The target is a bacterial DUF4258 domain-containing protein.

Target sequence: MNFIISAHAMQRSTERGIPREMIEEILSNPDKIIDDESGEDGQKVYQSLFTFSNEKTYLVQVFVNVSSEPLVVKTTYRTSKLNKYYES

Starting minibinder: MSLEEIAREAIQDIADLMGERHRGFVLKYGAKILKGLESIEKFDEDLSKLYYASVGLINRDEKDEKKKKQLRRALVSIVAKYHEKLLELARAMQ

Predicted complex (target, then binder):
């Protein structure tokens, strides 16, 4: 999956434990795609579950503007609060 | 924990995940990585190449779509684990 991400956003994503390879896997094979809470057209959240080094499962979210080609990744986030994943 | 120790563990974890069918490929590729191991940056590049080659083998050879997805996800989680270890090593070397 081709996408654009700023160097700053990529650096922060990697520091959060979400390297480029993980972003690419999520964008290519998401568990779910939901609308961004902003409500703006073209703003999506790609979601997948991953088990990290402490054997805990996290929801990894990739915030994407899909109105452009290639896609623009704005930011990434991981959370142990899985209720949003199951509710959407 | 040294760069060489991190690299050997990463290669072993990937080989274990890829299973008996692809273990030989991963270990052979890994031996080339270890022979050329010179810096955190170089290993990061080589790990990425091994990752994409391994994804290709999973996609080519695993026919069960659920298992294929599980393997790709486990593989990328190994990569994330070792990126964290490389960041820790880089900080320790400062």
């Amino acid at each position: 999956m081709n996408f654009i991400i700023s160097a700053h956003a990529m650096q922060r994503s990697t520091e959060r434990g979400i390297p480029r390879e993980m972003i690419e896997e999520i964008l290519s094979n998401p568990d779910k795609i939901i609308d961004d809470e902003s409500g703006e057209d073209g703003q999506k959240v790609y979601q997948s579950l991953f088990t990290f080094s402490n054997e805990k499962t996290y929801l990894v979210q990739v915030f994407v503007n899909v109105s452009s080609e290639p896609l623009v990744v704005k930011t990434t986030y991981r959370t142990s609060k899985l209720n949003k994943y199951y509710e959407s | 924990m040294s760069l060489e120790e991190i690299a050997r563990e990463a290669i072993q974890d990937i080989a274990d995940l890829m299973g008996e069918r692809h273990r030989g490929f991963v270990l052979k590729y890994g031996a080339k990585i270890l022979k050329g191991l010179e810096s955190i940056e170089k290993f990061d590049e080589d790990l990425s190449k091994l990752y994409y080659a391994s994804v290709g083998l999973i996609n080519r050879d695993e026919k069960d779509e659920k298992k294929k997805k599980q393997l790709r996800r486990a593989l990328v989680s190994i990569v994330a684990k070792y990126h964290e270890k490389l960041l820790e090593l880089a900080r320790a070397m400062q």

All structures and binding changes described here are computational predictions, not measurements.

## Trial 1: S48H

Ser48, on the binder's third helix, hydrogen-bonds to target Glu21. Replacing it with histidine is predicted to boost binding. The ring keeps that bond, adds one to target Arg20 and lies against both residues, which probably explains the gain. This becomes the baseline.

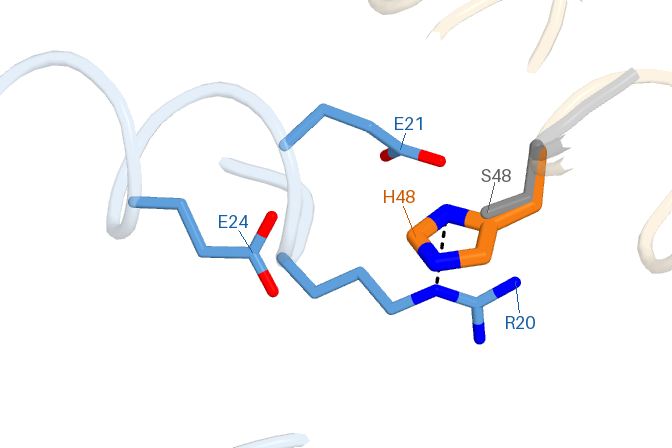
S48H beside target Arg20, Glu21 and Glu24, with the old side chain gray, the new one orange and target residues blue. The close-ups each come from a single predicted structure, whose polar contacts are dashed; a bond that most other predictions lack is treated as absent in the text.

## Trial 2: K81E, H83F, E84Q

On the binder's fourth helix, Lys81 and Glu84 contact target Ser53, while His83 rests on target Pro19 and hydrogen-bonds to Glu21. Together, the replacements are predicted to be neutral, and the baseline stays. Glu81 gains contact with target Phe52 and hydrogen bonds to Ser53, and Gln84 bonds to the target's Glu15 backbone, but Phe83 cannot bond to Glu21. Gains and losses may cancel.

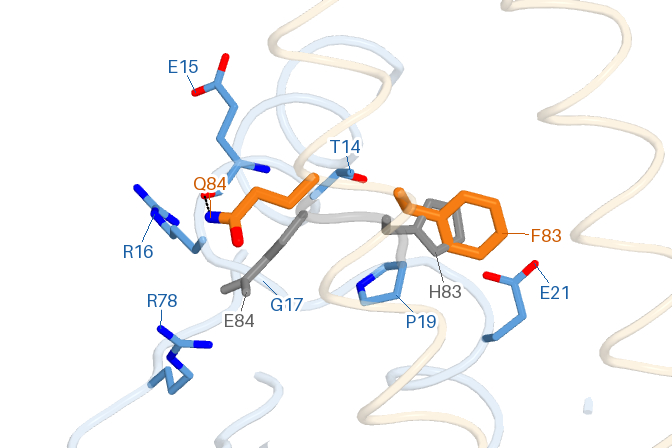
E84Q and H83F near target Glu15, Pro19 and Glu21.

## Trial 3: H48S, K68A, S77T, K81E

Binder His48 engages target Arg20 and Glu21, Ser77 bonds to the target's Thr51 backbone, Lys81 touches target Ser53, and Lys68 has no steady partner. The modelled interaction gets stronger, and all four replacements are carried forward, including the return to Ser48.

Thr77 and Glu81 both meet target Phe52, and Glu81 hydrogen-bonds to the backbone and side chain of Ser53. Better coverage of this patch plausibly outweighs losing Arg20, though no single replacement can take the credit.

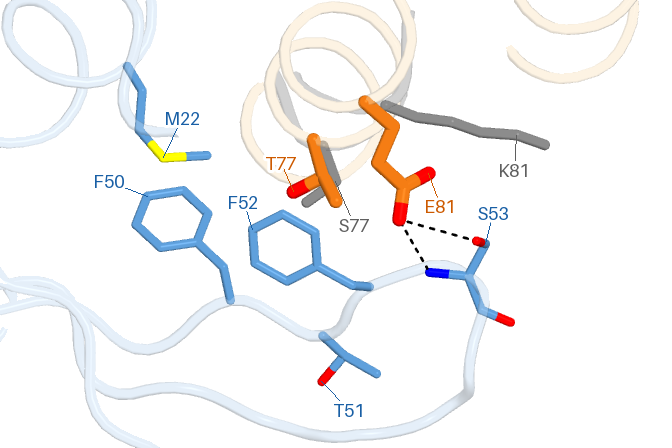
S77T and K81E with target Thr51, Phe52 and Ser53.

## Trial 4: K66R

Binder Lys66, on the fourth helix, makes no lasting target contact. Arginine is predicted to be neutral, presumably because it keeps the charge and also finds no partner. The baseline is unchanged.

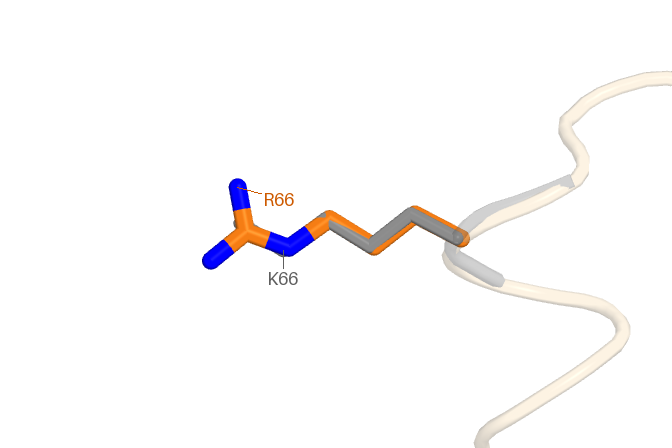
K66R, with no target residue close enough to draw.

## Trial 5: Y51E, V76I, R91M

Binder Tyr51 leans on target Glu21, Val76 nestles among target Glu21, Met22 and Phe50, and Arg91 forms a salt bridge with target Glu15. The combination is predicted to be severely damaging and is dropped. The binder can no longer be placed reliably, so new contacts are unknown. Repulsion from Glu21, crowding at position 76 and the lost salt bridge could each contribute.

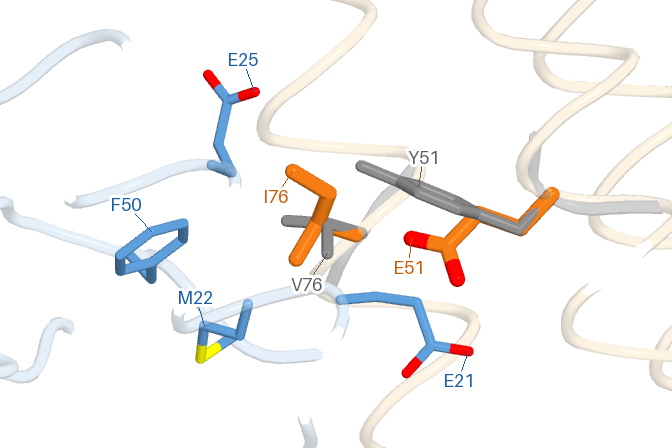
V76I and Y51E laid onto the baseline pose, near target Glu21, Met22 and Phe50.

## Trial 6: R73T

Binder Arg73 pairs with target Asp31, hydrogen-bonds to the backbones of Asn29 and Leu49, and lies against Phe50. Threonine is predicted to diminish binding greatly, leaving no dependable bound arrangement. A short, neutral side chain presumably cannot reproduce the reach, charge and hydrogen bonding of arginine, which stays.

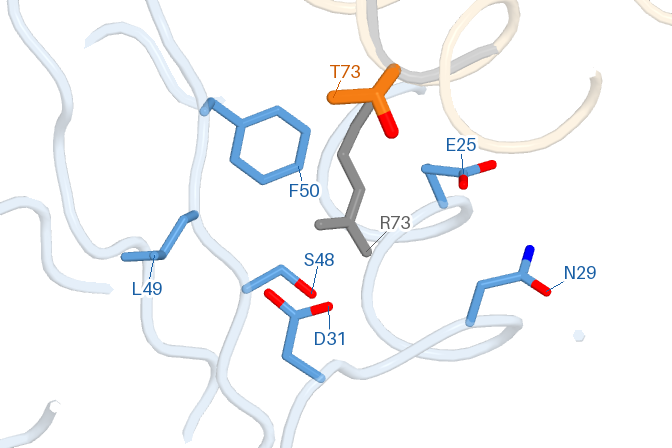
R73T laid onto the baseline pose, with target Asn29, Asp31, Leu49 and Phe50.

## Trial 7: V76Y

Binder Val76, seated against target Glu21, Met22 and Phe50, now changes alone. With tyrosine, the modelled interaction gets far weaker and the binder's placement becomes uncertain. The ring is probably too large for a space that suits valine, and it is not kept.

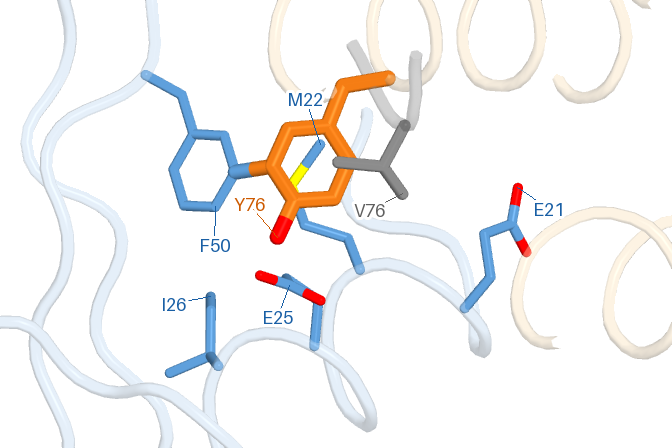
V76Y among target Glu21, Met22, Glu25, Ile26 and Phe50.

## Trial 8: R73A, V76S, E84G

Binder Arg73 and Val76 both touch target Phe50 and hold Asp31 and Met22 respectively, whereas Glu84 only grazes target Gly17 and Arg78. This set is predicted to be strongly deleterious and is discarded. No trustworthy complex emerges. Losing the arginine's network and the valine's hydrophobic surface is a likely cause, and glycine may also loosen the helix.

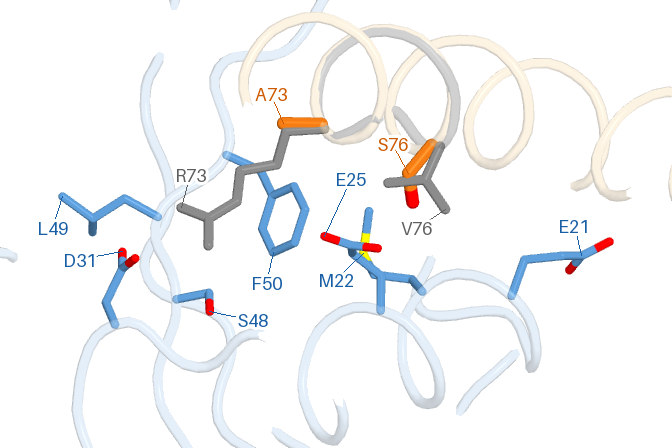
R73A and V76S laid onto the baseline pose, near target Met22, Asp31 and Phe50.

## Trial 9: T77L

Binder Thr77 sits against target Phe52. Leucine is predicted to diminish binding sharply, so threonine remains. Leu77 reaches both Phe50 and Phe52 on the target, but binder Glu81 loses its contact with Phe52. The extra bulk may disturb a close fit, although the contacts hardly explain so large a drop.

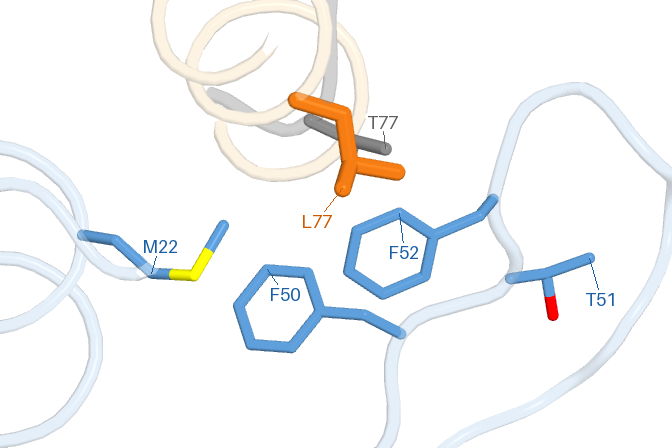
T77L beside target Met22, Phe50, Thr51 and Phe52.

## Trial 10: E38T, V55L, E84Q

The binder's Glu38, in a loop, and Val55, on the third helix, have no steady target partners, and Glu84 merely brushes target Gly17 and Arg78. The trio is predicted to be beneficial and becomes the baseline.

Only Gln84 gains a contact, a hydrogen bond to the target's Gly17 backbone. Its amide can donate a hydrogen bond where glutamate cannot, which may help. However, E84Q also belongs to the neutral set in trial 2, and the other replacements could act through the binder's fold.

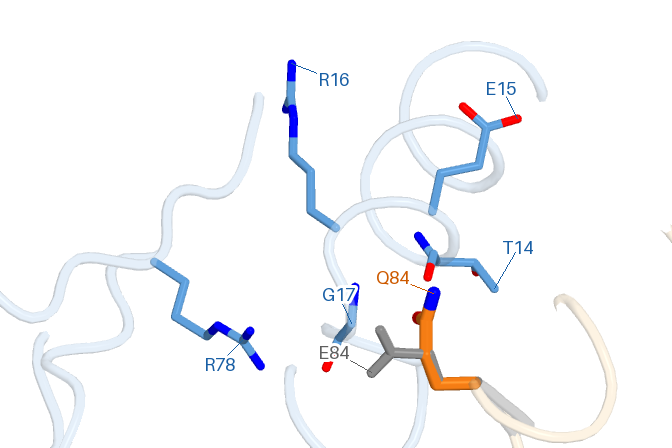
E84Q near target Thr14 to Gly17 and Arg78.

## Trial 11: A80F

The methyl group of binder Ala80 rests on target Pro19. Phenylalanine here is predicted to be highly damaging and is not retained. The ring touches target Gly17, Pro19, Met22, Phe52 and Arg78, yet binder His83 loses its hold on Pro19 and Glu21, and binder Tyr52 no longer lies against Glu24. The ring probably acts as a wedge, making contacts at its neighbours' expense.

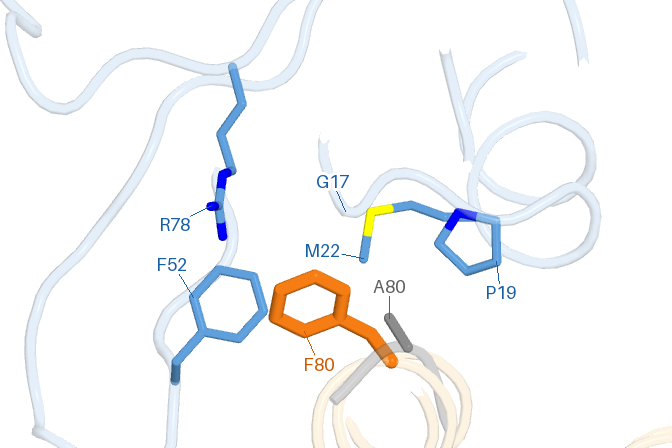
A80F among target Gly17, Pro19, Met22, Phe52 and Arg78.

## Trial 12: Y51F, K69V, A80R, Q84N

Binder Tyr51 and Ala80 touch target Glu21 and Pro19 respectively, Lys69 pairs with target Asp31, and Gln84 bonds to the target's Gly17 backbone. The modelled interaction gets much weaker, with no reliable docking, and the baseline stands. Arginine may overcrowd position 80, as phenylalanine seems to, but removing the salt bridge could matter too.

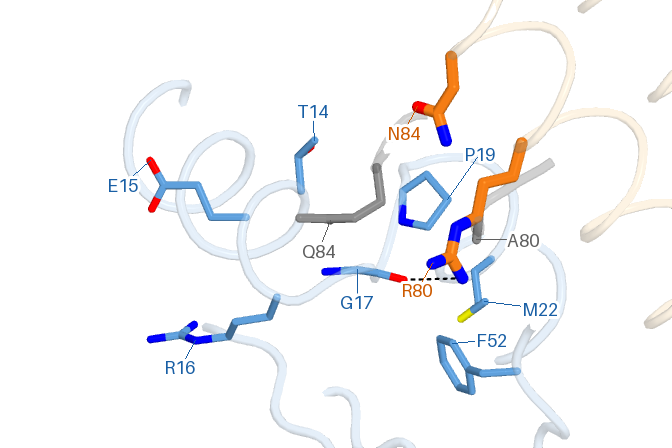
A80R and Q84N near target Gly17, Pro19, Met22 and Phe52.

## Trial 13: Y29Q, Y52E, T77A, H83Y

Binder Tyr52 lies across target Glu21 and Glu24, hydrogen-bonding to the latter. Thr77 meets target Phe52, His83 engages target Pro19 and Glu21, and Tyr29 has no steady target contact. These replacements are predicted to be deleterious and are dropped. Ala77 and Tyr83 keep the same partners and Gln29 finds none, but Glu52 brings negative charge close to target Glu24, making it the likeliest culprit.

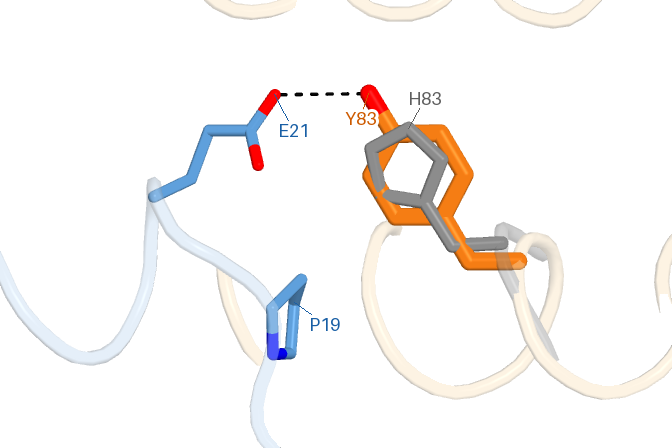
H83Y beside target Pro19 and Glu21.

## Trial 14: H83I

Binder His83 covers target Pro19 and hydrogen-bonds to Glu21. Isoleucine is predicted to be tolerated, without a gain, so the baseline keeps histidine. Ile83 retains only the proline contact, while binder Gln84 and Leu87 pick up target Thr14. Either the Glu21 bond matters little or these contacts compensate.

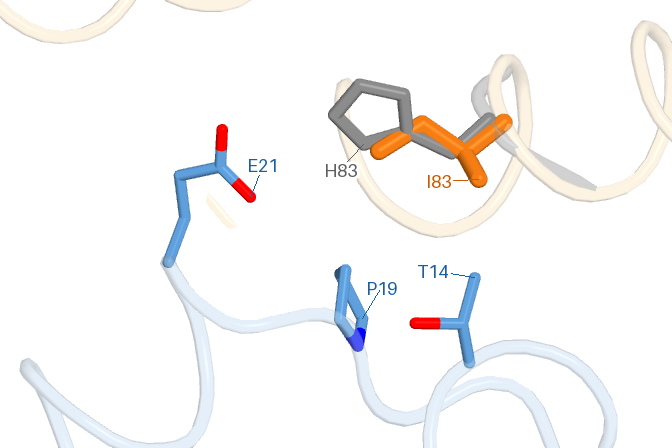
H83I with target Thr14, Pro19 and Glu21.

## Trial 15: E81Y

Binder Glu81 lies along target Phe52 and hydrogen-bonds to Ser53. Tyrosine is predicted to diminish binding and is not adopted. It makes no steady target contact, suggesting that glutamate's fit to this strand end and loop is useful.

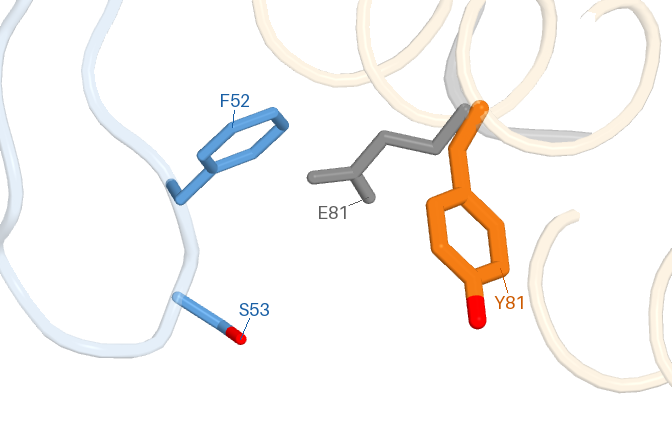
E81Y beside target Phe52 and Ser53.

## Trial 16: Y52K, H83Y, Q84E

Binder Tyr52 contacts target Glu21 and Glu24, His83 meets target Pro19 and Glu21, and Gln84 bonds to target Gly17. The modelled interaction gets weaker, leaving the baseline in place. Tyr83 keeps histidine's partners and Glu84 forms a salt bridge with target Arg78, but Lys52 engages nothing despite the nearby acids. With trial 13, this suggests that neither charge substitutes for the ring at position 52, though both sets also contain H83Y.

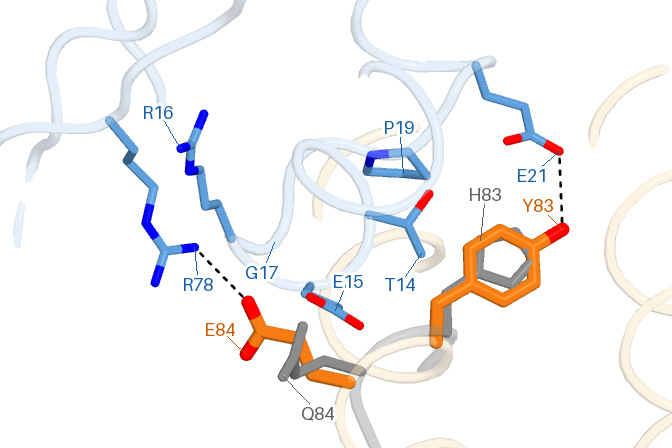
H83Y and Q84E near target Gly17, Pro19, Glu21 and Arg78.

## The final design and what the target wants

The best design comes from trial 10. It differs from the start by E38T, V55L, K68A, S77T, K81E and E84Q, and is predicted to bind far better.

Final sequence: MSLEEIAREAIQDIADLMGERHRGFVLKYGAKILKGLTSIEKFDEDLSKLYYASLGLINRDEKDEKKAKQLRRALVTIVAEYHQKLLELARAMQ

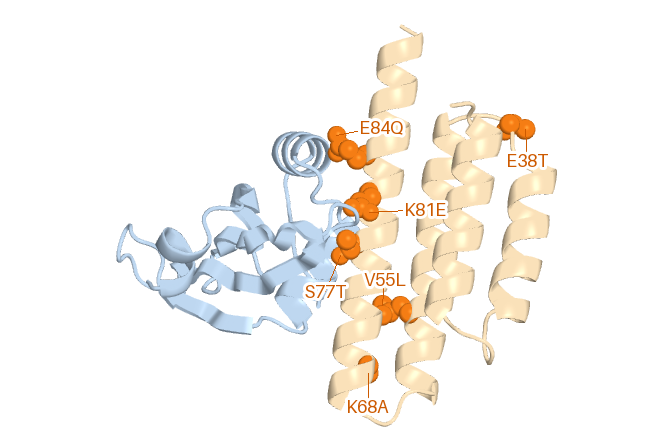
The final complex, with the target pale blue, the binder pale orange and side chains that differ from the start as orange spheres.

The predictions favor a binder whose fourth helix fits closely against target Pro19, Met22, Phe50 and Phe52 through compact side chains: Val76, Thr77 and Ala80. Beside these, they favor a long, positive Arg73 that reaches target Asp31 and the nearby backbone. Binder Lys69, Arg72 and Arg91 add salt bridges to target Asp31, Glu25 and Glu15 respectively, though none is tested alone.

Around the edge, the preferred binder residues are Glu81 for target Ser53 and, less certainly, Gln84 for the target's Gly17 backbone and aromatic Tyr52 across target Glu21 and Glu24. Position 83 accepts histidine or isoleucine against target Pro19.

The predictions argue against shortening Arg73, adding bulk at binder positions 76, 77 or 80, and probably placing acidic side chains next to target Glu21 and Glu24. A larger residue can touch more of this target and still weaken the modelled interaction.